The target was an NADH-specific methylglyoxal reductase from a Lachnospiraceae bacterium, possibly just one domain of it, and the binder was an 84-residue miniprotein.

Target sequence: MIYKNFQGERLSALGLGCMRLPVLEGDDARIDEAAAKEMVDFAMAQGINYYDTAWGYHEGNSELVIGRALASYPRETFFLATKFPGYDLSNMDKVEEIFEKQLEKCGVEYFESCVIHGITWYNSKK

Starting binder: GSDEPYVFDLIDLEIVAKLAEEFEKKNDIDIDFDNEEDLLKFAEFVKKKRKEKGIPLFNGEIDLSPEELKEFLKFFLELYKKLQ

Computed backbone of the complex, before any changes:
């Protein structure tokens, strides 16, 4: 695996995206957890240390599944990035509540990155 | 920017697997994932197909070094095989 220095951290050149994890019977809400775990285990064995999810992926199940798949690894061995559901403006009144829920869903005490997801509607009106 | 991890998903795997099938058929070979020459020839094929057909690989992020492209393709082919 190739590694790059990013903001003082040694990150793998590849990161595993959790937007399109394997699903059962084409159902986006039904992640194939066994296949997802196989992907994570192979990625970890090959030296991938960056994992990227979001609140809304797989109808909210992506954060849960990646959190369970990474749970068998020491927390310091992986970087976990997620995205806050800023595309729904009502969530901006609940930032602390939703962020705490994201931590619970992933089974972690912190994220290396949490960015605001999907504020593109504002730009599209210009 | 250029130092960020390249985030992949299943779409990247499927595209690479299809390109590998096309390459193997065209050249009447089986890619040996442990053979650097095979991987470099395949990487050159992928680079040409991306330009010719406008294939969006790696979420449209395009300027990989030859070494990065080779290493990514090896990883994707091995992962795709494991998931079969």
């Amino acid at each position: 695996m190739i590694y790059k220095n990013f903001q003082g951290e040694r990150l793998s050149a590849l990161g595993l995206g959790c937007m399109r994890l394997p699903v059962l019977e084409g159902d986006d809400a039904r992640i194939d957890e066994a296949a997802a775990k196989e992907m994570v285990d192979f990625a970890m064995a090959q030296g991938i240390n960056y994992y990227d999810t979001a609140w809304g992926y797989h109808e909210g199940n992506s954060e849960l599944v990646i959190g369970r798949a990474l749970a068998s690894y020491p927390r310091e061995t992986f970087f976990l990035a997620t995205k806050f559901p800023g595309y729904d403006l009502s969530n901006m009144d609940k930032v602390e509540e939703i962020f705490e829920k994201q931590l619970e869903k992933c089974g972690v005490e912190y994220f290396e990155s949490c960015v605001i997801h999907g504020i593109t509607w504002y730009n599209s009106k210009k | 920017g250029s130092d960020e991890p390249y985030v992949f998903d299943l779409i990247d795997l499927e595209i690479v697997a299809k390109l590998a099938e096309e390459f193997e058929k065209k050249n009447d070979i089986d890619i040996d994932f442990d053979n650097e020459e095979d991987l470099l020839k395949f990487a050159e094929f992928v680079k040409k197909k991306r330009k010719e057909k406008g294939i969006p690989l790696f979420n449209g992020e395009i300027d990989l070094s030859p070494e990065e492209l080779k290493e990514f393709l090896k990883f994707f082919l091995e992962l795709y095989k494991k998931l079969q």

The target's site combined an extended stretch from Leu11 to Gly17, a loop carrying Arg20, and a helical face bearing Met39 and Phe42. Binder residues 6 to 8 formed a strand paired with the target's backbone, the start of the binder's first helix met the loop, and its third helix covered target Leu14 and the helical face. All structures and effects of substitutions were computed predictions, not measurements.

Per the model, binding after Leu10Ala and Phe75Met moved neither up nor down from the starting design, which stayed the running best. Binder Ala10 kept target Pro22 and Met39 but no longer reached Arg20 or Leu21. Binder Met75 held target Leu14, Phe42 and Gln46, trading Ala43 and Ile48 for Met1. A flexible, nonpolar methionine could apparently stand in for the ring in this pairing.

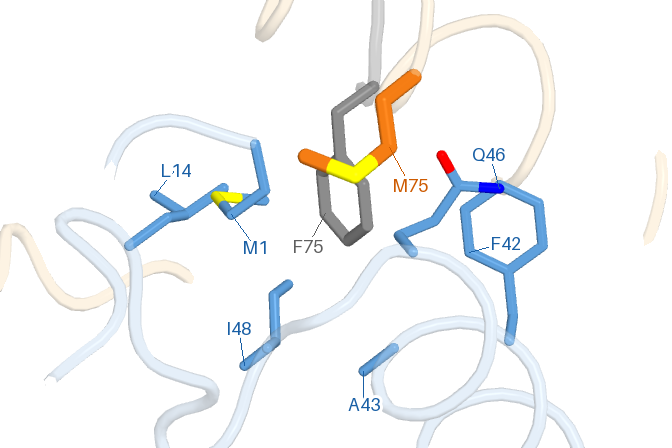
Phe75Met among target Met1, Leu14, Phe42, Ala43, Gln46 and Ile48, with the old side chain gray, the new one orange and target residues blue. Here and below, any dashes link polar atoms that lie close in one sampled model; some don't hold up in repeat predictions, and the text doesn't count them.

Binding-wise, the Glu4Asp and Phe8Lys variant was predicted to be severely impaired. The binder took a different pose, and neither new residue made steady contact. Binder Phe8 had packed against target Leu14, Gly15, Leu16 and Ile48 while its backbone hydrogen-bonded to Gly15 and Gly17. A charge in that nonpolar spot was the likelier cause, although binder residue 4 also lost target Phe6.

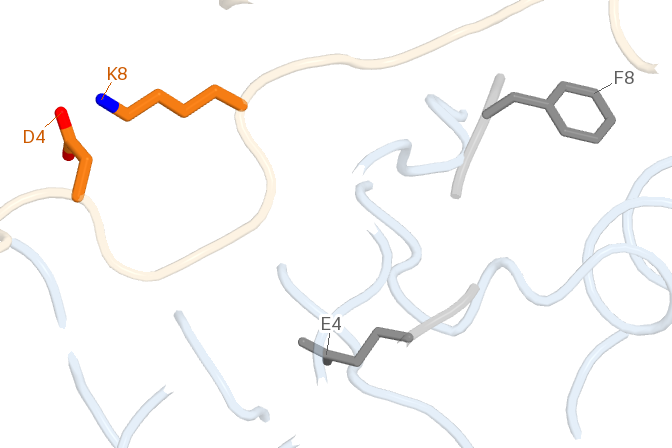
Phe8Lys and Glu4Asp, with the earlier binder overlaid on the variant's pose and no target residue near enough to draw.

With Tyr6Val and Asp9Glu in place, the modelled target was engaged worse than by the running best. Binder Val6 preserved the backbone pairing and added contact with target Leu14. The longer Glu9, however, gave up the salt bridge to target Arg20 and hydrogen-bonded to the backbone of Met19 and Arg20 instead. Binder Leu10 also slipped off Arg20 and Leu21, suggesting that the shorter acid fitted this loop better.

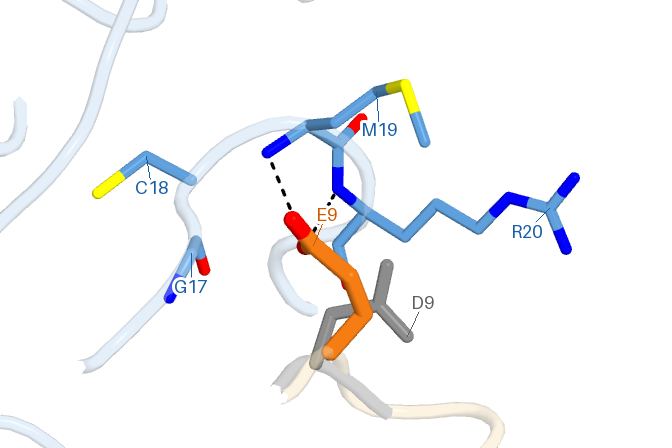
Asp9Glu beside target Gly17, Cys18, Met19 and Arg20.

Predicted binding after Phe8Leu and Leu83His moved sharply downward. The model could not place the binder reliably, so no new contacts could be read. Leucine may have underfilled the space of binder Phe8 beside target Leu14 and Leu16, and histidine was a more polar partner for target Met39, but the two effects could not be separated.

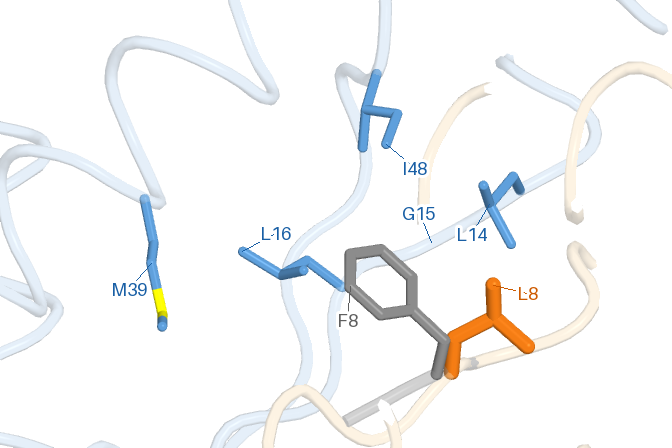
Phe8Leu with target Leu14, Gly15, Leu16, Met39 and Ile48.

The Pro5Ala and Glu78Arg variant was impaired in its computed binding. Binder Ala5 kept target Tyr50 but exchanged Leu11 for Leu14, while Arg78 lay against target Phe42 as the glutamate had. The salt bridge from binder Glu68 to target Lys4 disappeared. Removing proline may have loosened the approach to the binder's strand.

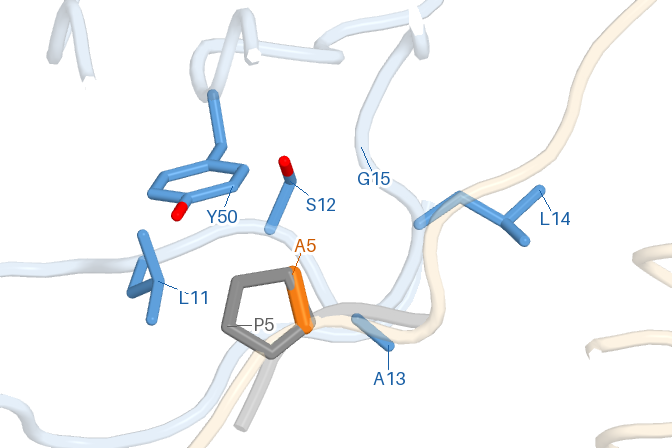
Pro5Ala near target Leu11 through Gly15 and Tyr50.

With Ser2Pro, Glu4His and Glu78Gln, the target was predicted to be engaged better, and this variant became the running best. Binder Pro2 only grazed target Phe6, giving up serine's hydrogen bond with Lys4. His4 moved from target Phe6 to Tyr50, and binder Pro5 picked up Phe6 and Ser12, while Gln78 stayed on target Phe42. Replacing acids with neutral groups beside aromatic rings plausibly helped, though no single substitution could be credited.

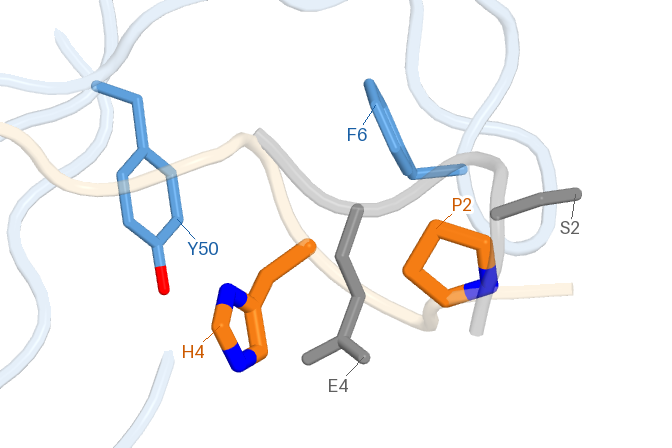
Glu4His and Ser2Pro with target Phe6 and Tyr50.

Per the model, Phe75Leu, Lys82Arg and Leu83Phe moved binding downward. Binder Leu75 retained target Phe42 and Gln46 but lost Leu14, Ala43 and Ile48. Arg82 gained a salt bridge to target Glu38, and Phe83 touched Glu38 as well as Met39. Those additions at the edge apparently did not offset the lost packing between the target's strand and helix.

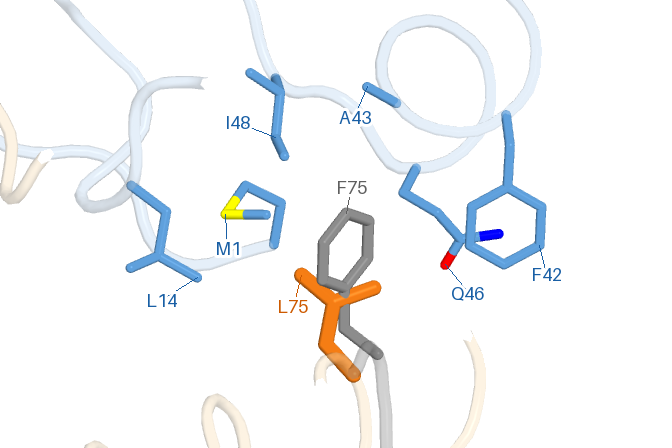
Phe75Leu among target Met1, Leu14, Phe42, Ala43, Gln46 and Ile48.

In predicted binding, the His4Glu, Leu10Ser and Phe75Tyr variant was greatly impaired. Binder Glu4 left target Tyr50 for a backbone hydrogen bond with Lys4. Ser10 hydrogen-bonded to the backbone of target Arg20 but lost leucine's packing on Arg20, Pro22 and Met39. Tyr75 kept the same neighbours as phenylalanine, though its hydroxyl may have been costly in such nonpolar surroundings.

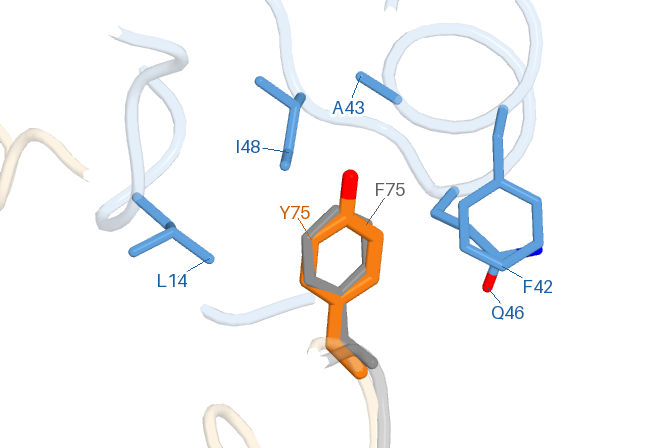
Phe75Tyr against target Leu14, Phe42, Ala43, Gln46 and Ile48.

With Phe72Tyr, Phe75His and Leu83Gly in place, the modelled target was engaged far worse, and no dependable pose emerged. Binder Phe72 and Phe75 had both covered target Leu14, and Leu83 had rested on Met39. Making the rings more polar while deleting the leucine side chain probably took too much hydrophobic surface from the third helix.

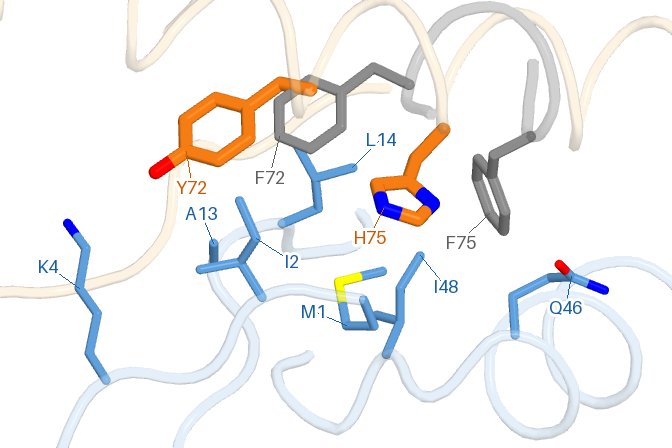
Phe75His and Phe72Tyr with target Met1, Ile2, Lys4, Ala13, Leu14, Gln46 and Ile48.

Computed binding after Ile11Lys and Phe76Leu moved upward, and both were carried into a new running best. Binder Lys11 still packed against target Arg20 despite the like charge, and Leu76 lost phenylalanine's contact with target Leu14. Neither explained the gain directly. Binder Pro5 gained target Ala13, and Val7 gained Gly15 and Gly17 while leaving Asp52, so the strand may have settled more closely.

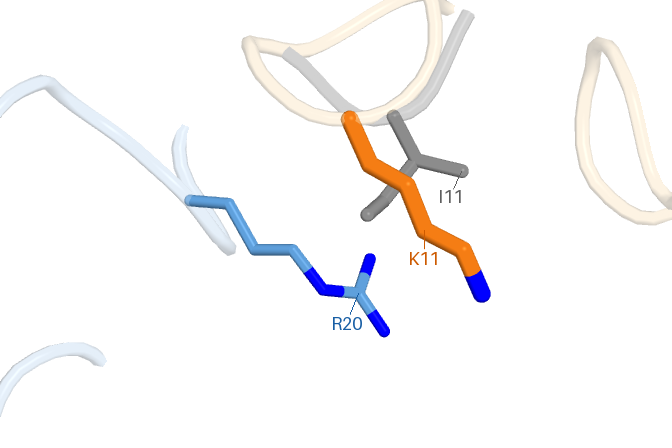
Ile11Lys beside target Arg20.

Binding-wise, the Val7Glu, Asp30Lys and Leu40Val variant was predicted to be about unchanged, and the running best stood. Binder Glu7 kept target Tyr50 but lost valine's packing on Gly15, Leu16 and Gly17, and came close to the like-charged Asp52. The contacts did not explain why this was tolerated. Binder residues 30 and 40 had no steady contact with the target before or after.

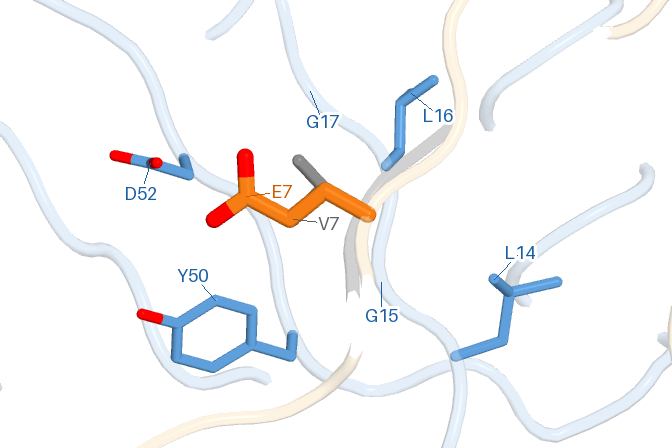
Val7Glu with target Leu14 through Gly17, Tyr50 and Asp52.

With Asp3Asn, Val7Glu and Ala20Gly, the target was expected to be engaged about as well as by the running best, so none was kept. Binder Glu7 again sat by target Tyr50 and Asp52. Asn3 merely brushed target Phe6 and Gln7, as aspartate had, and binder residue 20 remained off the interface.

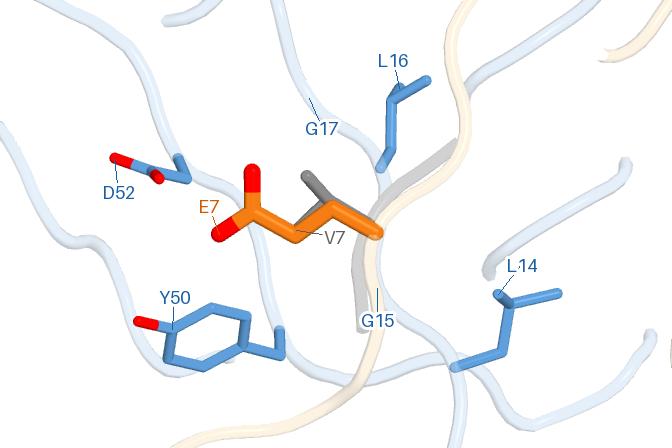
Val7Glu beside target Tyr50, Asp52 and the stretch from Leu14 to Gly17.

Per the model, binding after Asp3Asn and Glu14Lys moved neither up nor down, leaving the running best in place. Binder residue 3 still only skimmed target Phe6 and Gln7, and binder residue 14 had no lasting contact with either charge. Both probably lay too far out for their charges to matter.

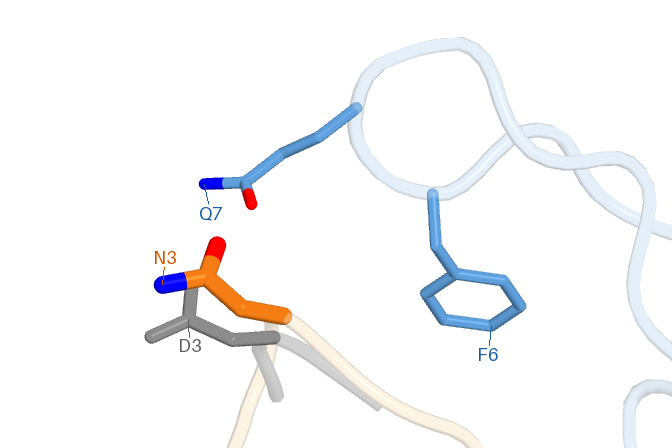
Asp3Asn near target Phe6 and Gln7.

The Val7Glu and Glu21Lys variant was essentially unchanged in computed binding and was not carried forward. Binder Glu7 once more traded target Gly15 through Gly17 for Asp52 while holding Tyr50, and binder residue 21 stayed clear of the target. The same result with different accompanying substitutions suggested that position 7 was permissive.

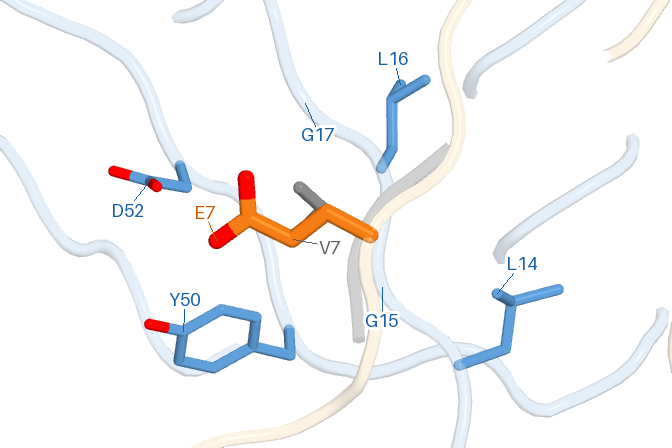
Val7Glu shown with target Leu14, Gly15, Leu16, Gly17, Tyr50 and Asp52.

With Glu68Asp, Lys82His and Leu83Met in place, the modelled target was engaged about as well as before, and the running best was retained. Binder Asp68 kept target Ile2 but lost the salt bridge to Lys4. His82 stayed on target Phe42 and hydrogen-bonded to Glu38, while Met83 added Ala35 to its contacts with Glu38 and Met39. Gains and losses may have cancelled, or each may have been small.

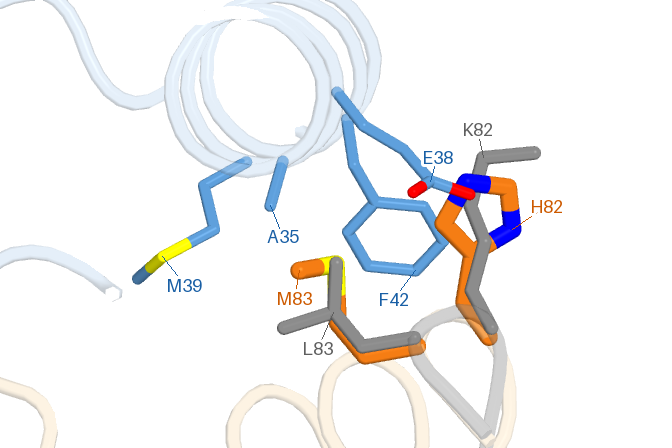
Leu83Met and Lys82His against target Ala35, Glu38, Met39 and Phe42.

Predicted binding after Tyr6Phe, Glu68Lys and Phe75Tyr moved steeply downward. Binder Phe6 kept its backbone hydrogen bonds to target Ala13 and Gly15. Lys68 could not form glutamate's salt bridge with target Lys4, and Tyr75 lost target Ala43. Tyrosine at binder position 75 had now featured in two large drops, which made its hydroxyl a suspect, although the charge reversal could also have contributed here.

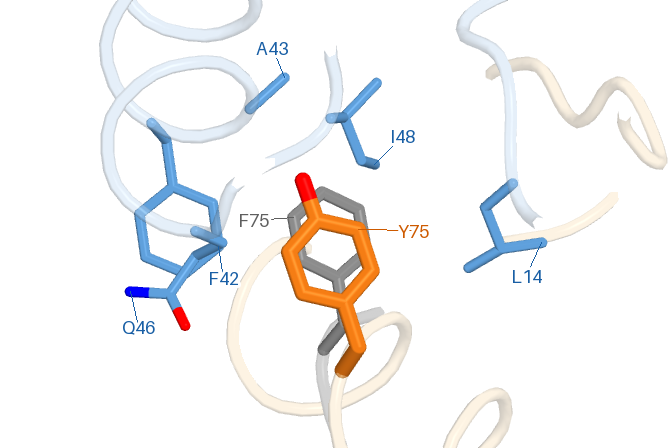
Phe75Tyr surrounded by target Leu14, Phe42, Ala43, Gln46 and Ile48.

Binding-wise, the Tyr6Arg, Glu67Leu and Leu83Lys variant was predicted to be impaired. Binder Arg6 maintained the strand pairing, and Leu67 packed against target Ile2, which glutamate had only grazed. Lys83, however, lost leucine's hold on target Glu38 and Met39, and binder Leu10 lost its backbone hydrogen bond with target Arg20. Even with an acid nearby, position 83 seemed to prefer an aliphatic side chain.

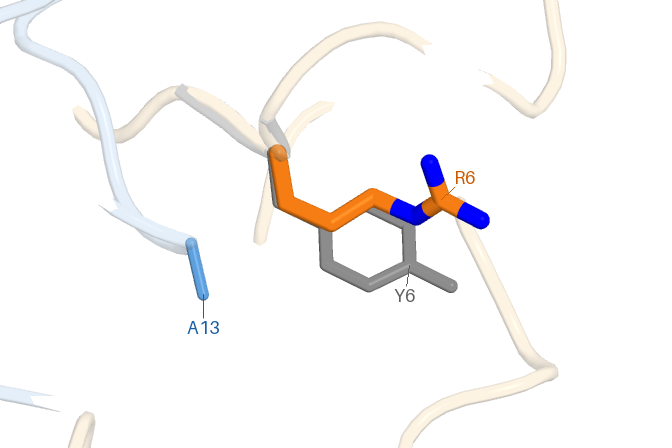
Tyr6Arg beside target Ala13.

With His4Leu and Leu79Trp, the target was engaged worse in the prediction than by the running best. Binder Leu4 gave up target Tyr50 for a backbone hydrogen bond with Lys4. Trp79 reached only target Met39 and Phe42, as leucine had. Binder Leu10 lost its hydrogen bond with target Arg20, and Glu68 its salt bridge with target Lys4, hinting that the bulky indole shifted the binder.

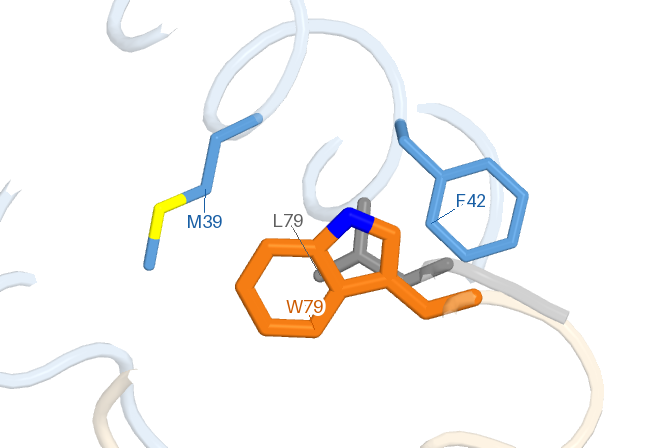
Leu79Trp against target Met39 and Phe42.

Per the model, binding after Pro5Met and Leu79Phe moved downward. Binder Met5 kept target Leu11 and Tyr50 but lost proline's contacts with Phe6, Ser12, Ala13 and Leu14. Binder Tyr6 also lost its backbone pairing with target Ala13, consistent with proline having positioned the strand. Phe79 added target Ala43 to Met39 and Phe42, but its own effect could not be separated.

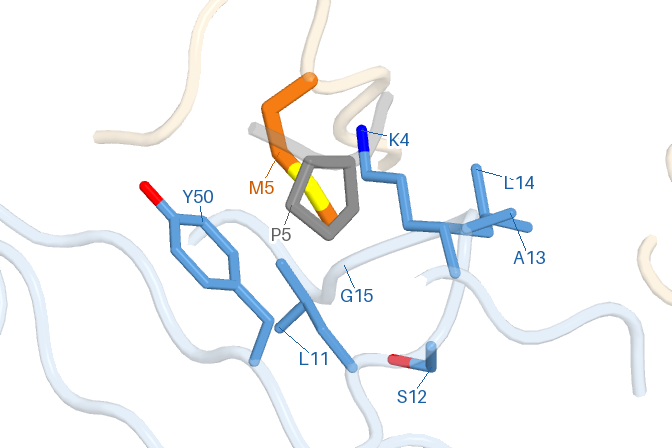
Pro5Met with target Lys4, Leu11 through Gly15 and Tyr50.

The best design overall carried Ser2Pro, Glu4His, Ile11Lys, Phe76Leu and Glu78Gln. It was predicted to bind better than the starting design, with a confidently modelled interface.

Final binder: GPDHPYVFDLKDLEIVAKLAEEFEKKNDIDIDFDNEEDLLKFAEFVKKKRKEKGIPLFNGEIDLSPEELKEFLKFLLQLYKKLQ

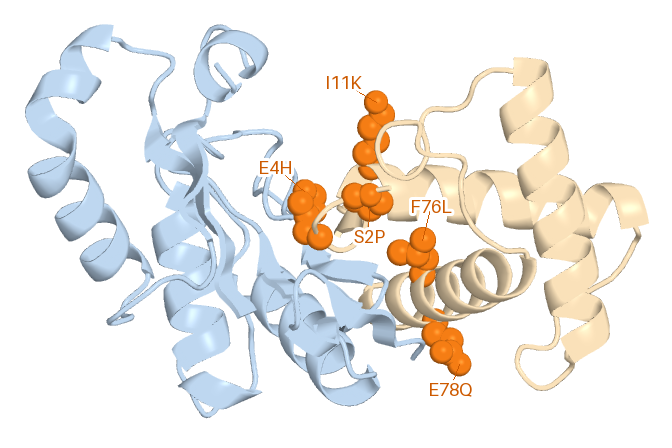
The whole final complex, with the target pale blue, the binder pale orange and side chains that differ from the start as orange spheres.

For this target, the predictions favored a binder strand whose residues 6 and 8 paired with the backbone of target Ala13, Gly15 and Gly17. They favored proline leading into it at position 5, phenylalanine at 8 against target Leu14 and Leu16, and aspartate at 9 for the salt bridge with target Arg20. Histidine at binder position 4, beside target Tyr50, and neutral glutamine at 78, beside target Phe42, belonged to a favored combination, as did Lys11 with Leu76.

On the binder's third helix, the predictions favored nonpolar side chains: Phe72 over target Leu14, phenylalanine or possibly methionine at 75 between target Leu14 and Phe42, leucine at 79 on target Met39 and Phe42, and leucine or methionine at 83. Binder positions 3 and 7 and the noncontacting positions tested appeared tolerant, and extra polar bonds to target Glu38 came with no predicted gain.

Since substitutions were made in groups, the cautions remained inferences. The predictions disfavored variants that replaced binder Pro5 or Phe8, lengthened Asp9, put a polar ring or leucine at 75, enlarged Leu79 to an aromatic residue, or placed glycine, lysine or a ring at 83.